Designing an antibody Fv against a DUF2442 domain-containing protein

The target is a DUF2442 domain-containing protein from Bacteroidota, possibly a single domain of it. The site is made mostly of loops, flanked by helices, and mixes aromatic, aliphatic and charged side chains.

Target sequence: MGENTRAKDKGEKRKNHQKNVNLQVVTAKWIEGYKIQIGFNDVSQQLVDFGPYLATHSHPYIDPYKELDQFKTFHIDRGNLVWGEDWDMIFPTWKLHRGYL

Starting Fv: VH: EVQLVQSGAEVKKPGASVKVSCKASGYTSRSPILYWVRQAPGQGLEWIGEIIIYDGDTNFNEKFKSRATLTVDTSTSTAYLELSSLRSEDTAVYYCARGPRMRYWGQGTLVTVSS VL: DIQMTQSPSSLSASVGDRVTITCKASQNVNKYLAWFQQKPGKAPKGLIYSANKLQSGVPSRFSGSGSGTDFTLTISSLQPEDFATYYCQQEGSLPFTFGQGTKVEIK

The predicted pose of the binder on its target:
Amino acid sequence: MGENTRAKDKGEKRKNHQKNVNLQVVTAKWIEGYKIQIGFNDVSQQLVDFGPYLATHSHPYIDPYKELDQFKTFHIDRGNLVWGEDWDMIFPTWKLHRGYL
Amino acid sequence: EVQLVQSGAEVKKPGASVKVSCKASGYTSRSPILYWVRQAPGQGLEWIGEIIIYDGDTNFNEKFKSRATLTVDTSTSTAYLELSSLRSEDTAVYYCARGPRMRYWGQGTLVTVSS
Amino acid sequence: DIQMTQSPSSLSASVGDRVTITCKASQNVNKYLAWFQQKPGKAPKGLIYSANKLQSGVPSRFSGSGSGTDFTLTISSLQPEDFATYYCQQEGSLPFTFGQGTKVEIK
């Protein structure tokens, strides 16, 4: 009854033990709040919540993107999910791929 | 617009460690990735790794991951590469670079490893 | 790792010549390809990014083209200050990798 989860692995964790993959972000879609659905060149997807990170970190490079309108200005550049034309804010692709920062 | 100044040349014995510094000035609120690249004498360029200056997150070339440490001291705007267990093939000029597309480069630090 | 192979390894040319250097990636890197110039004793200098976009302050005689696996750097009319070694670099996948370099020498 209450098998609460099988969250067990709806396939989002497939092959995460493989090292040295050439990961690229290929799609990114804002969903809600600070959540972005991210697709990778290995055909995997992750829904990543940036809210906890933004709530616990402060730096002049990232603070403007705590405003939701500014957060939604992300784009993909050279296989990376970035904010700003000069990459003011960026996260390592392997962290995005694991689904949490 | 950004200037990167590196520490001076070093001579080390095999098995030792070296710590190269890279101090930034003229910095704006952009381009948070600082890269480390080396060039052995007469050879091409080799990417060692990178660090995101606002949170210290790193990515490494697997070749160096077990021996390289990247850090940033935000109070002095200085990044550091420490490379341990040095071997003669680590003899190289070590560069820091910054900005999207490695736009800004330090002057290089020659590290010589010889017995 | 994605291997980057440049051709030729070296070339001799005269001022005013058109120079073409090619770079081939072992895997698709989309347009994530940069070109650097390095003179002896100096740090590399960025010339081209995203395959065909000129870095600020770089003379318009430099141009880049290509996508996927095959890329070209062209210098339309070689100048005395262009004698240097040129490197391509892929930025699409970690670890970022460089070609072995092409030395452009005065004839």

Numbering is sequential along each chain. Binder residues are marked VH or VL, and unmarked residues belong to the target. Each variant is compared with the parent sequence, the best design up to that point. All structures and effects here come from computation, and none has been confirmed by experiment.

1. VH R30, in CDR-H1, lies against target D88. Is VH R30G predicted to strengthen or weaken the complex? It does neither, so the parent sequence stays. The glycine backbone hydrogen-bonds to Y61, perhaps offsetting the loss of the arginine and of a contact between VH P32 and W87.

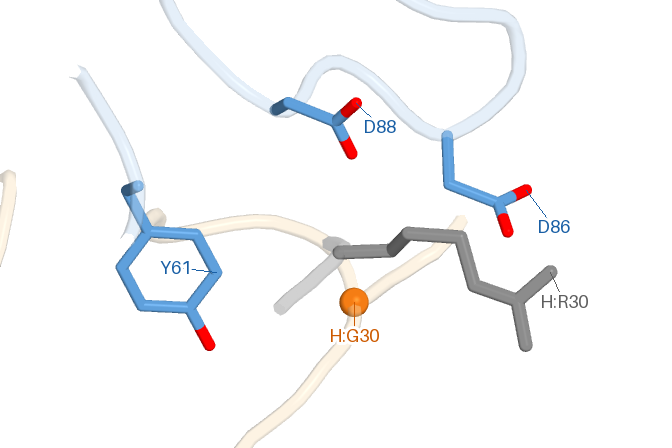
VH R30G near target Y61, D86 and D88, with the old side chain grey, the new one orange and target residues blue. Here and below, any dashes link polar atoms that lie close in one sampled model; a bond that most other predictions lack is treated as absent in the text.

2. VH I52, in CDR-H2, rests against target I90 and P92. Should I expect VH I52Y to boost binding? No, expect a decline. The variant cannot be placed reliably on the target. A compact aliphatic side chain plausibly suits this hydrophobic patch better than a long ring with a polar tip.

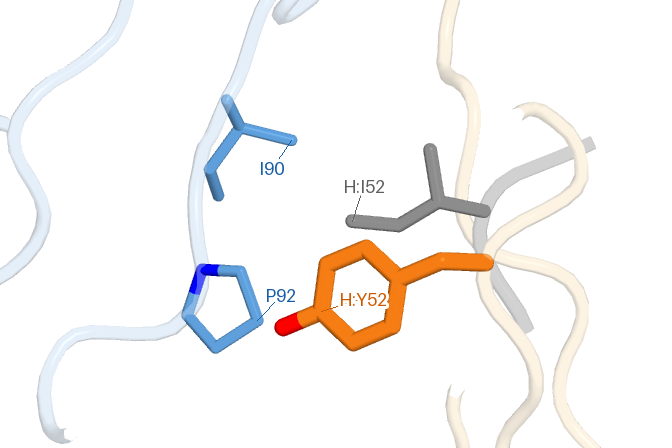
VH I52Y with target I90 and P92.

3. VH P32, in CDR-H1, contacts target Y61, W87 and D88. If the VH P32S variant were made, would it lose grip? No, its predicted grip tightens, and it becomes the parent sequence. The serine forms a backbone-to-backbone hydrogen bond with W87 and another bond to the D88 backbone. VH P100 gains contact with W87, while VH I33 leaves I90 and VH Y54 leaves Y61. Serine offers an amide hydrogen and a hydroxyl that proline lacks, which probably helps it pair with this loop.

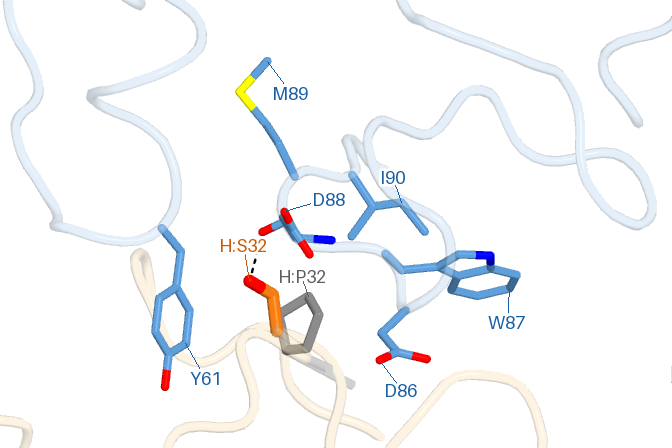
VH P32S with target Y61, W87 and D88.

4. VL F96, in CDR-L3, has no stable contact with the target. How would you characterise the effect of VL F96E? It is unfavourable, as modelled binding suffers. The glutamate does form a salt bridge with R6, and VH I33 and VL S93 regain contacts with I90 and N22. These gains do not explain the decline, but a charge may sit badly where the ring could be supporting the Fv's own loops.

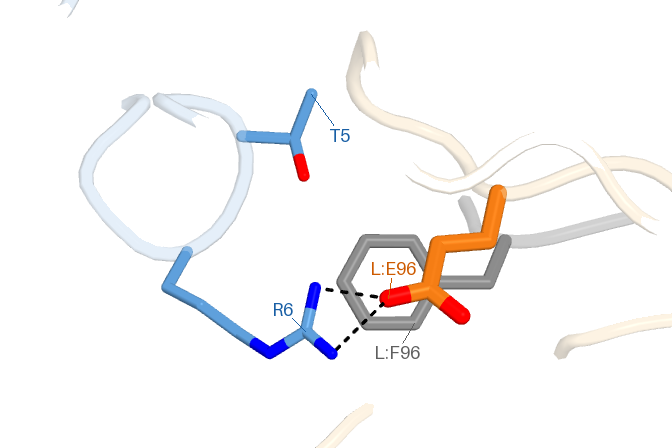
VL F96E with target T5 and R6.

5. With VH S32 now in place, VH I52 still lies against target I90 and P92. Does VH I52Y strengthen or weaken this complex? It weakens it greatly in the prediction. Again no dependable binding arrangement emerges, suggesting that tyrosine fits poorly here in either background.

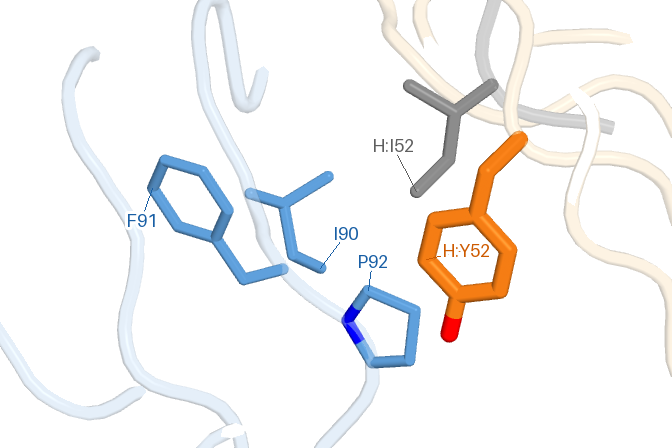
VH I52Y with target I90, F91 and P92.

6. VH P100, in CDR-H3, touches target D86 and W87, and its backbone hydrogen-bonds to R78. Should I expect VH P100I to boost binding? No, expect a steep decline. Isoleucine keeps both packing contacts, but the bond to R78 disappears, as does the salt bridge from VH R101 to D86. Regained contacts with I90 and Y61 elsewhere do not compensate. Proline's rigidity probably holds the loop in shape for these polar interactions.

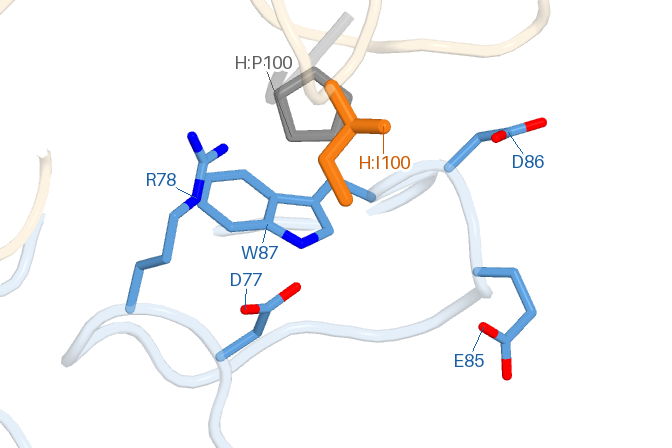
VH P100I with target R78, D86 and W87.

7. VL E91, in CDR-L3, forms a salt bridge with target R78. Would the VL E91D variant lose grip on the target? No, its computed grip tightens, and the change is carried forward. The Fv shifts, and aspartate keeps the bridge while adding close packing and a backbone hydrogen bond to R78. The shorter acid seems to draw R78 in, and VH R101 no longer sits close to that like charge.

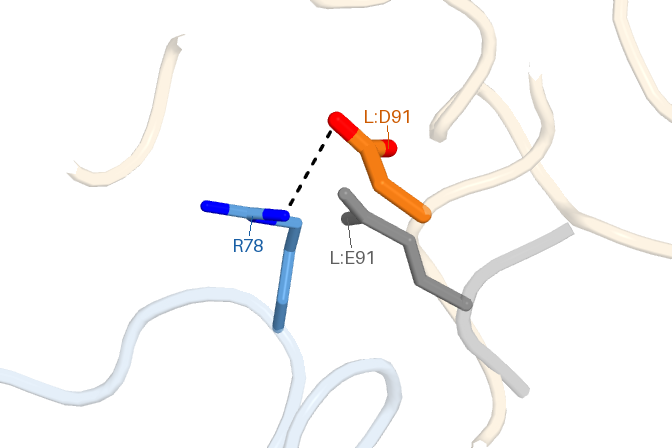
VL E91D with target R78.

8. VH R30 now forms a salt bridge with target D88, lies against Y61 and hydrogen-bonds to the P60 backbone. What is the effect of VH R30L on predicted binding? It is unfavourable. Leucine only grazes Y61 and cannot replace the polar bonds, although VH S32 and VH Y54 each gain a contact. Glycine was tolerated before the arginine had these bonds, so its value may depend on the background.

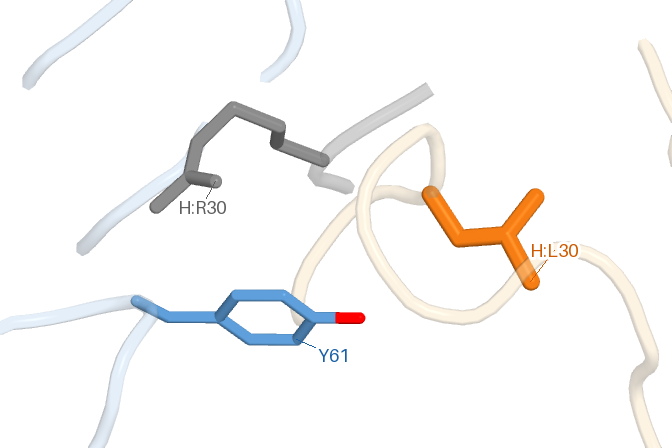
VH R30L with target Y61, the old binder laid onto the new pose.

9. VL F96 now brushes target R78. Does VL F96M strengthen or weaken the modelled complex? It weakens it. Methionine finds no lasting target contact, the Fv moves, and VL D91 loses its backbone bond to R78. Since both a charged and a hydrophobic replacement fare worse, the ring itself may brace CDR-L3.

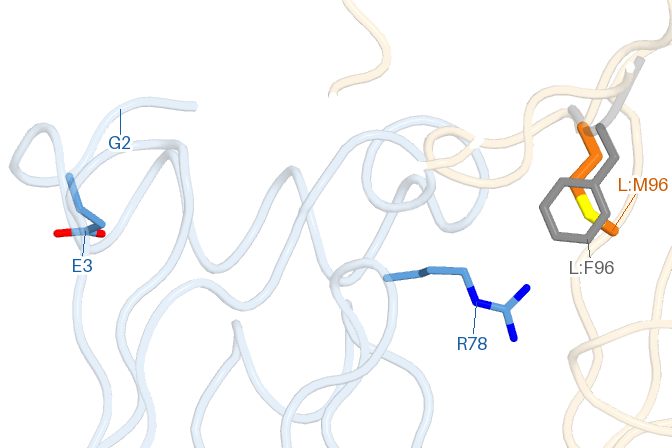
VL F96M with target G2, E3 and R78.

10. VH N59, in CDR-H2, makes only glancing contact with target E3. Should I expect VH N59Y to boost binding? No, a decline is predicted. Tyrosine gains no consistent partner, and VH S32 trades its bond to the D88 backbone for one to the W87 backbone. The contacts give no clear cause, though the added bulk may be awkward.

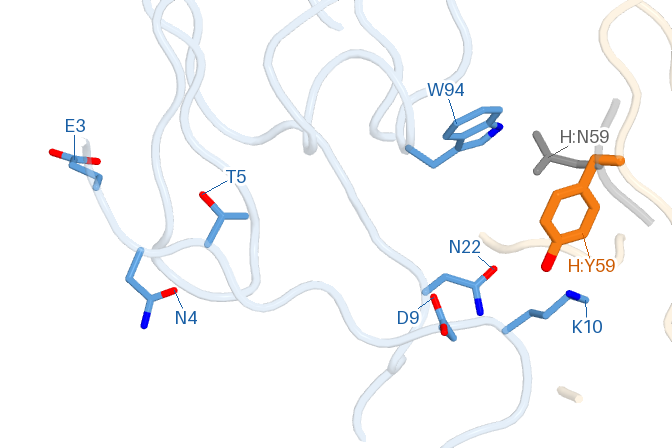
VH N59Y with target E3, N4 and W94.

11. VH I53, in CDR-H2, sits against target Y61. If the VH I53W variant were made, would it lose grip? Yes, its grip is expected to loosen. Tryptophan still meets Y61, as VH Y54 now does, but the Fv shifts and VH S32 again trades its D88 bond for one to W87. The larger ring may displace the binder without reaching any new partner.

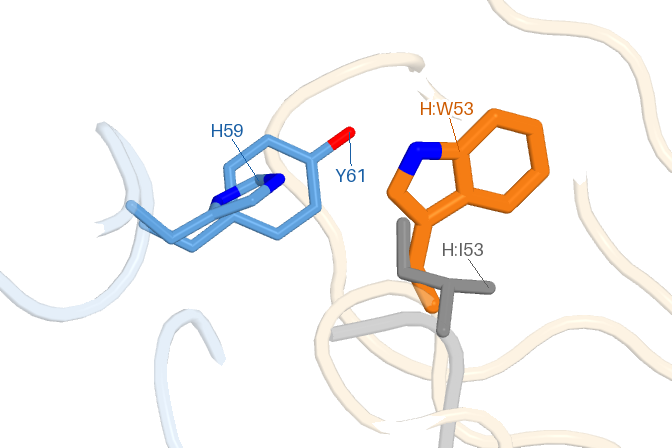
VH I53W with target H59 and Y61.

12. VH Y54, in CDR-H2, nestles among target H59, I62 and M89 and hydrogen-bonds to the I90 backbone. How would you characterise VH Y54H? It is neutral, leaving predicted binding essentially unaltered, and is not kept. Histidine retains those contacts, touches F91 and hydrogen-bonds to Y53. As the Fv shifts, however, VH I53 leaves Y61 and VH D55 loses its bond to Y53. Either polar ring appears to suit this pocket.

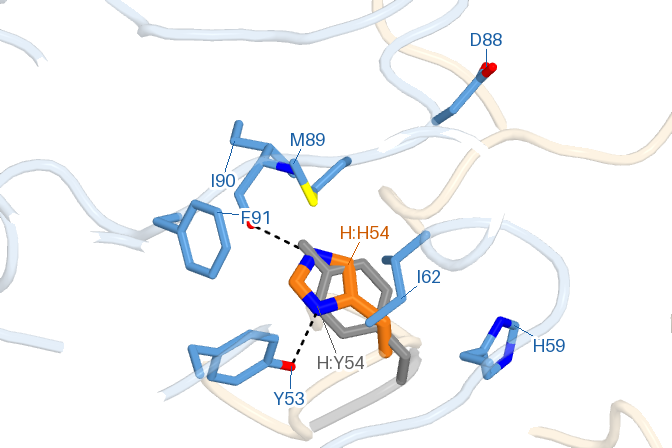
VH Y54H with target Y53, H59, I62, M89, I90 and F91.

13. VL L94, in CDR-L3, touches target G2 and E3, and its backbone hydrogen-bonds to N22. Does VL L94I strengthen or weaken the predicted complex? It does neither, and leucine stays. Isoleucine keeps the backbone bond and leans on V21 instead, apparently an even exchange.

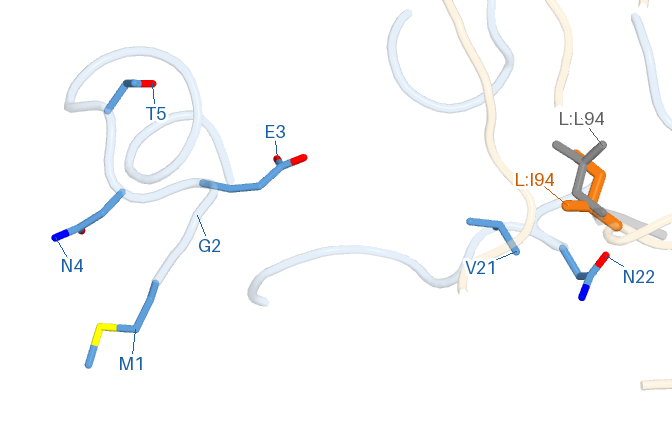
VL L94I with target G2, E3, V21 and N22.

14. VH D55, in CDR-H2, hydrogen-bonds to target Y53. Should I expect VH D55Q to boost binding? No, expect about the same, so the parent sequence stands. The Fv shifts, VH I53 leaves Y61, and glutamine merely skims Y53, I90, F91, P92 and K95. The aspartate's bond therefore seems dispensable.

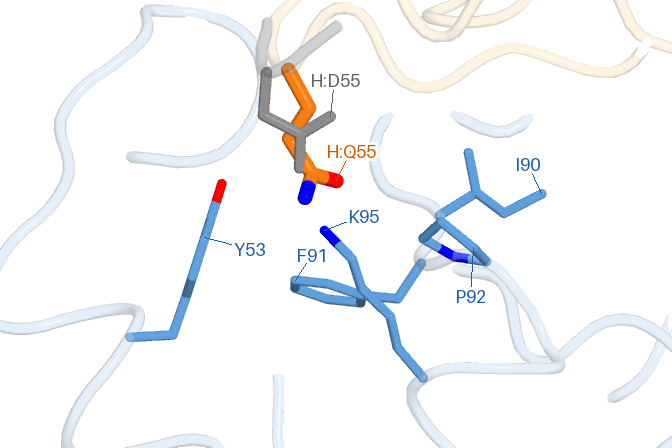
VH D55Q with target Y53, I90, F91, P92 and K95.

15. VH D57, in CDR-H2, rests on target P92 and forms a salt bridge with K95. Would the VH D57Q variant lose grip? Yes, its modelled grip loosens. Glutamine touches both residues and hydrogen-bonds to K95, while the Fv shifts and VH S32 switches its D88 bond to W87. A neutral amide is probably a poorer partner for lysine than an acid is.

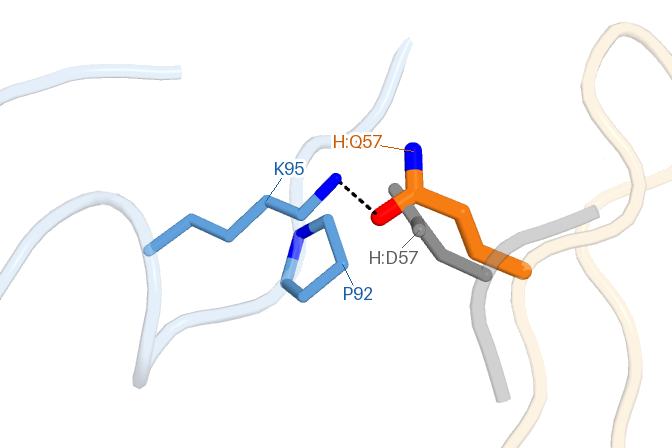
VH D57Q with target P92 and K95.

16. VL L94 still touches target G2 and E3 and bonds through its backbone to N22. What effect does VL L94F have on computed binding? The effect is neutral, and the change is not adopted. Phenylalanine keeps only a faint contact with N22, which suggests that the leucine's contacts contribute little.

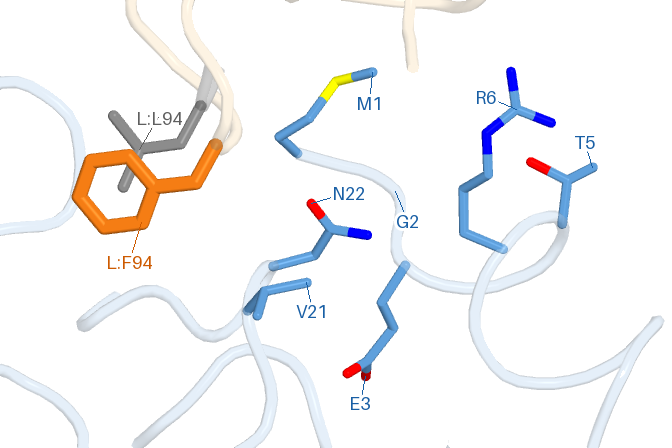
VL L94F with target G2, E3 and N22.

17. VH N59 remains in light contact with target E3. Does VH N59A strengthen or weaken the complex? It is predicted to do neither, so asparagine stays. Alanine just brushes N4. Taken with the tyrosine variant, this suggests a peripheral position that tolerates trimming better than enlargement.

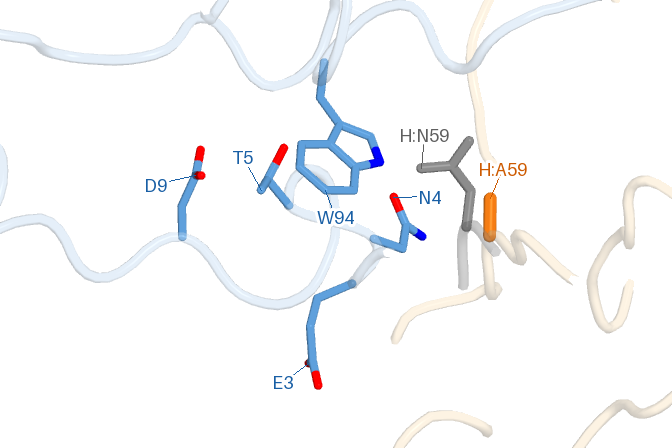
VH N59A with target E3 and N4.

18. VH D55 still hydrogen-bonds to target Y53. Should I expect VH D55S to boost binding? Yes, a boost is predicted, and this variant becomes the parent sequence. The Fv shifts and serine holds no regular target contact, so direct contacts do not explain the gain. Glutamine removed the charge without benefit, so serine's small size may be what lets the loop settle.

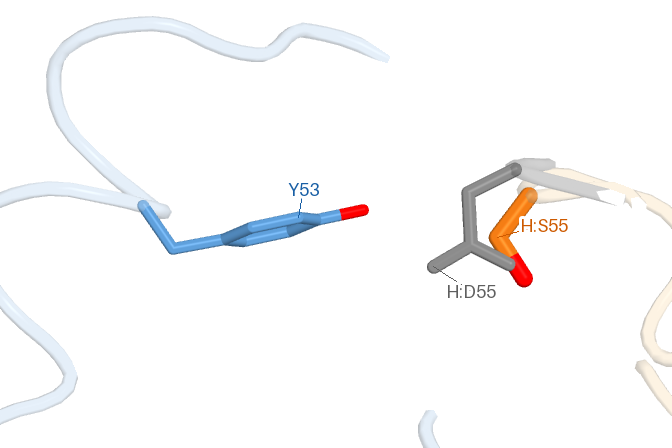
VH D55S with target Y53.

The best design carries VH P32S, VH D55S and VL E91D. It is predicted to bind far better than the starting Fv, with a confidently modelled interface.

Final Fv: VH: EVQLVQSGAEVKKPGASVKVSCKASGYTSRSSILYWVRQAPGQGLEWIGEIIIYSGDTNFNEKFKSRATLTVDTSTSTAYLELSSLRSEDTAVYYCARGPRMRYWGQGTLVTVSS VL: DIQMTQSPSSLSASVGDRVTITCKASQNVNKYLAWFQQKPGKAPKGLIYSANKLQSGVPSRFSGSGSGTDFTLTISSLQPEDFATYYCQQDGSLPFTFGQGTKVEIK

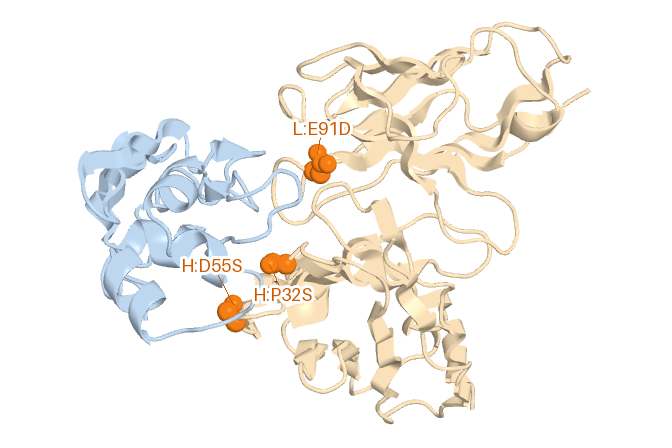
The whole final complex, with the target pale blue, the binder pale orange and side chains that differ from the start as orange spheres.

The predictions favour a binder that engages the target loop from D86 to P92 while holding R78. Along the loop, they favour serine at VH 32 for backbone pairing with W87, arginine at VH 30 opposite D88, and proline at VH 100, which appears to position VH R101 against D86. At R78 they favour a short acid, VL D91, with phenylalanine retained at VL 96.

In CDR-H2, the modelled preferences are isoleucine at VH 52 against I90 and P92, isoleucine at VH 53 against Y61, and tyrosine or histidine at VH 54 among H59, I62 and M89. A small serine suits VH 55, and an acid at VH 57 pairs with K95. VL 94 accepts several hydrophobic side chains.

The predictions argue against large aromatics at VH 52, 53 and 59, against giving up the salt bridges to D88 and K95, and against replacing VH P100 or VL F96, even with another hydrophobic residue.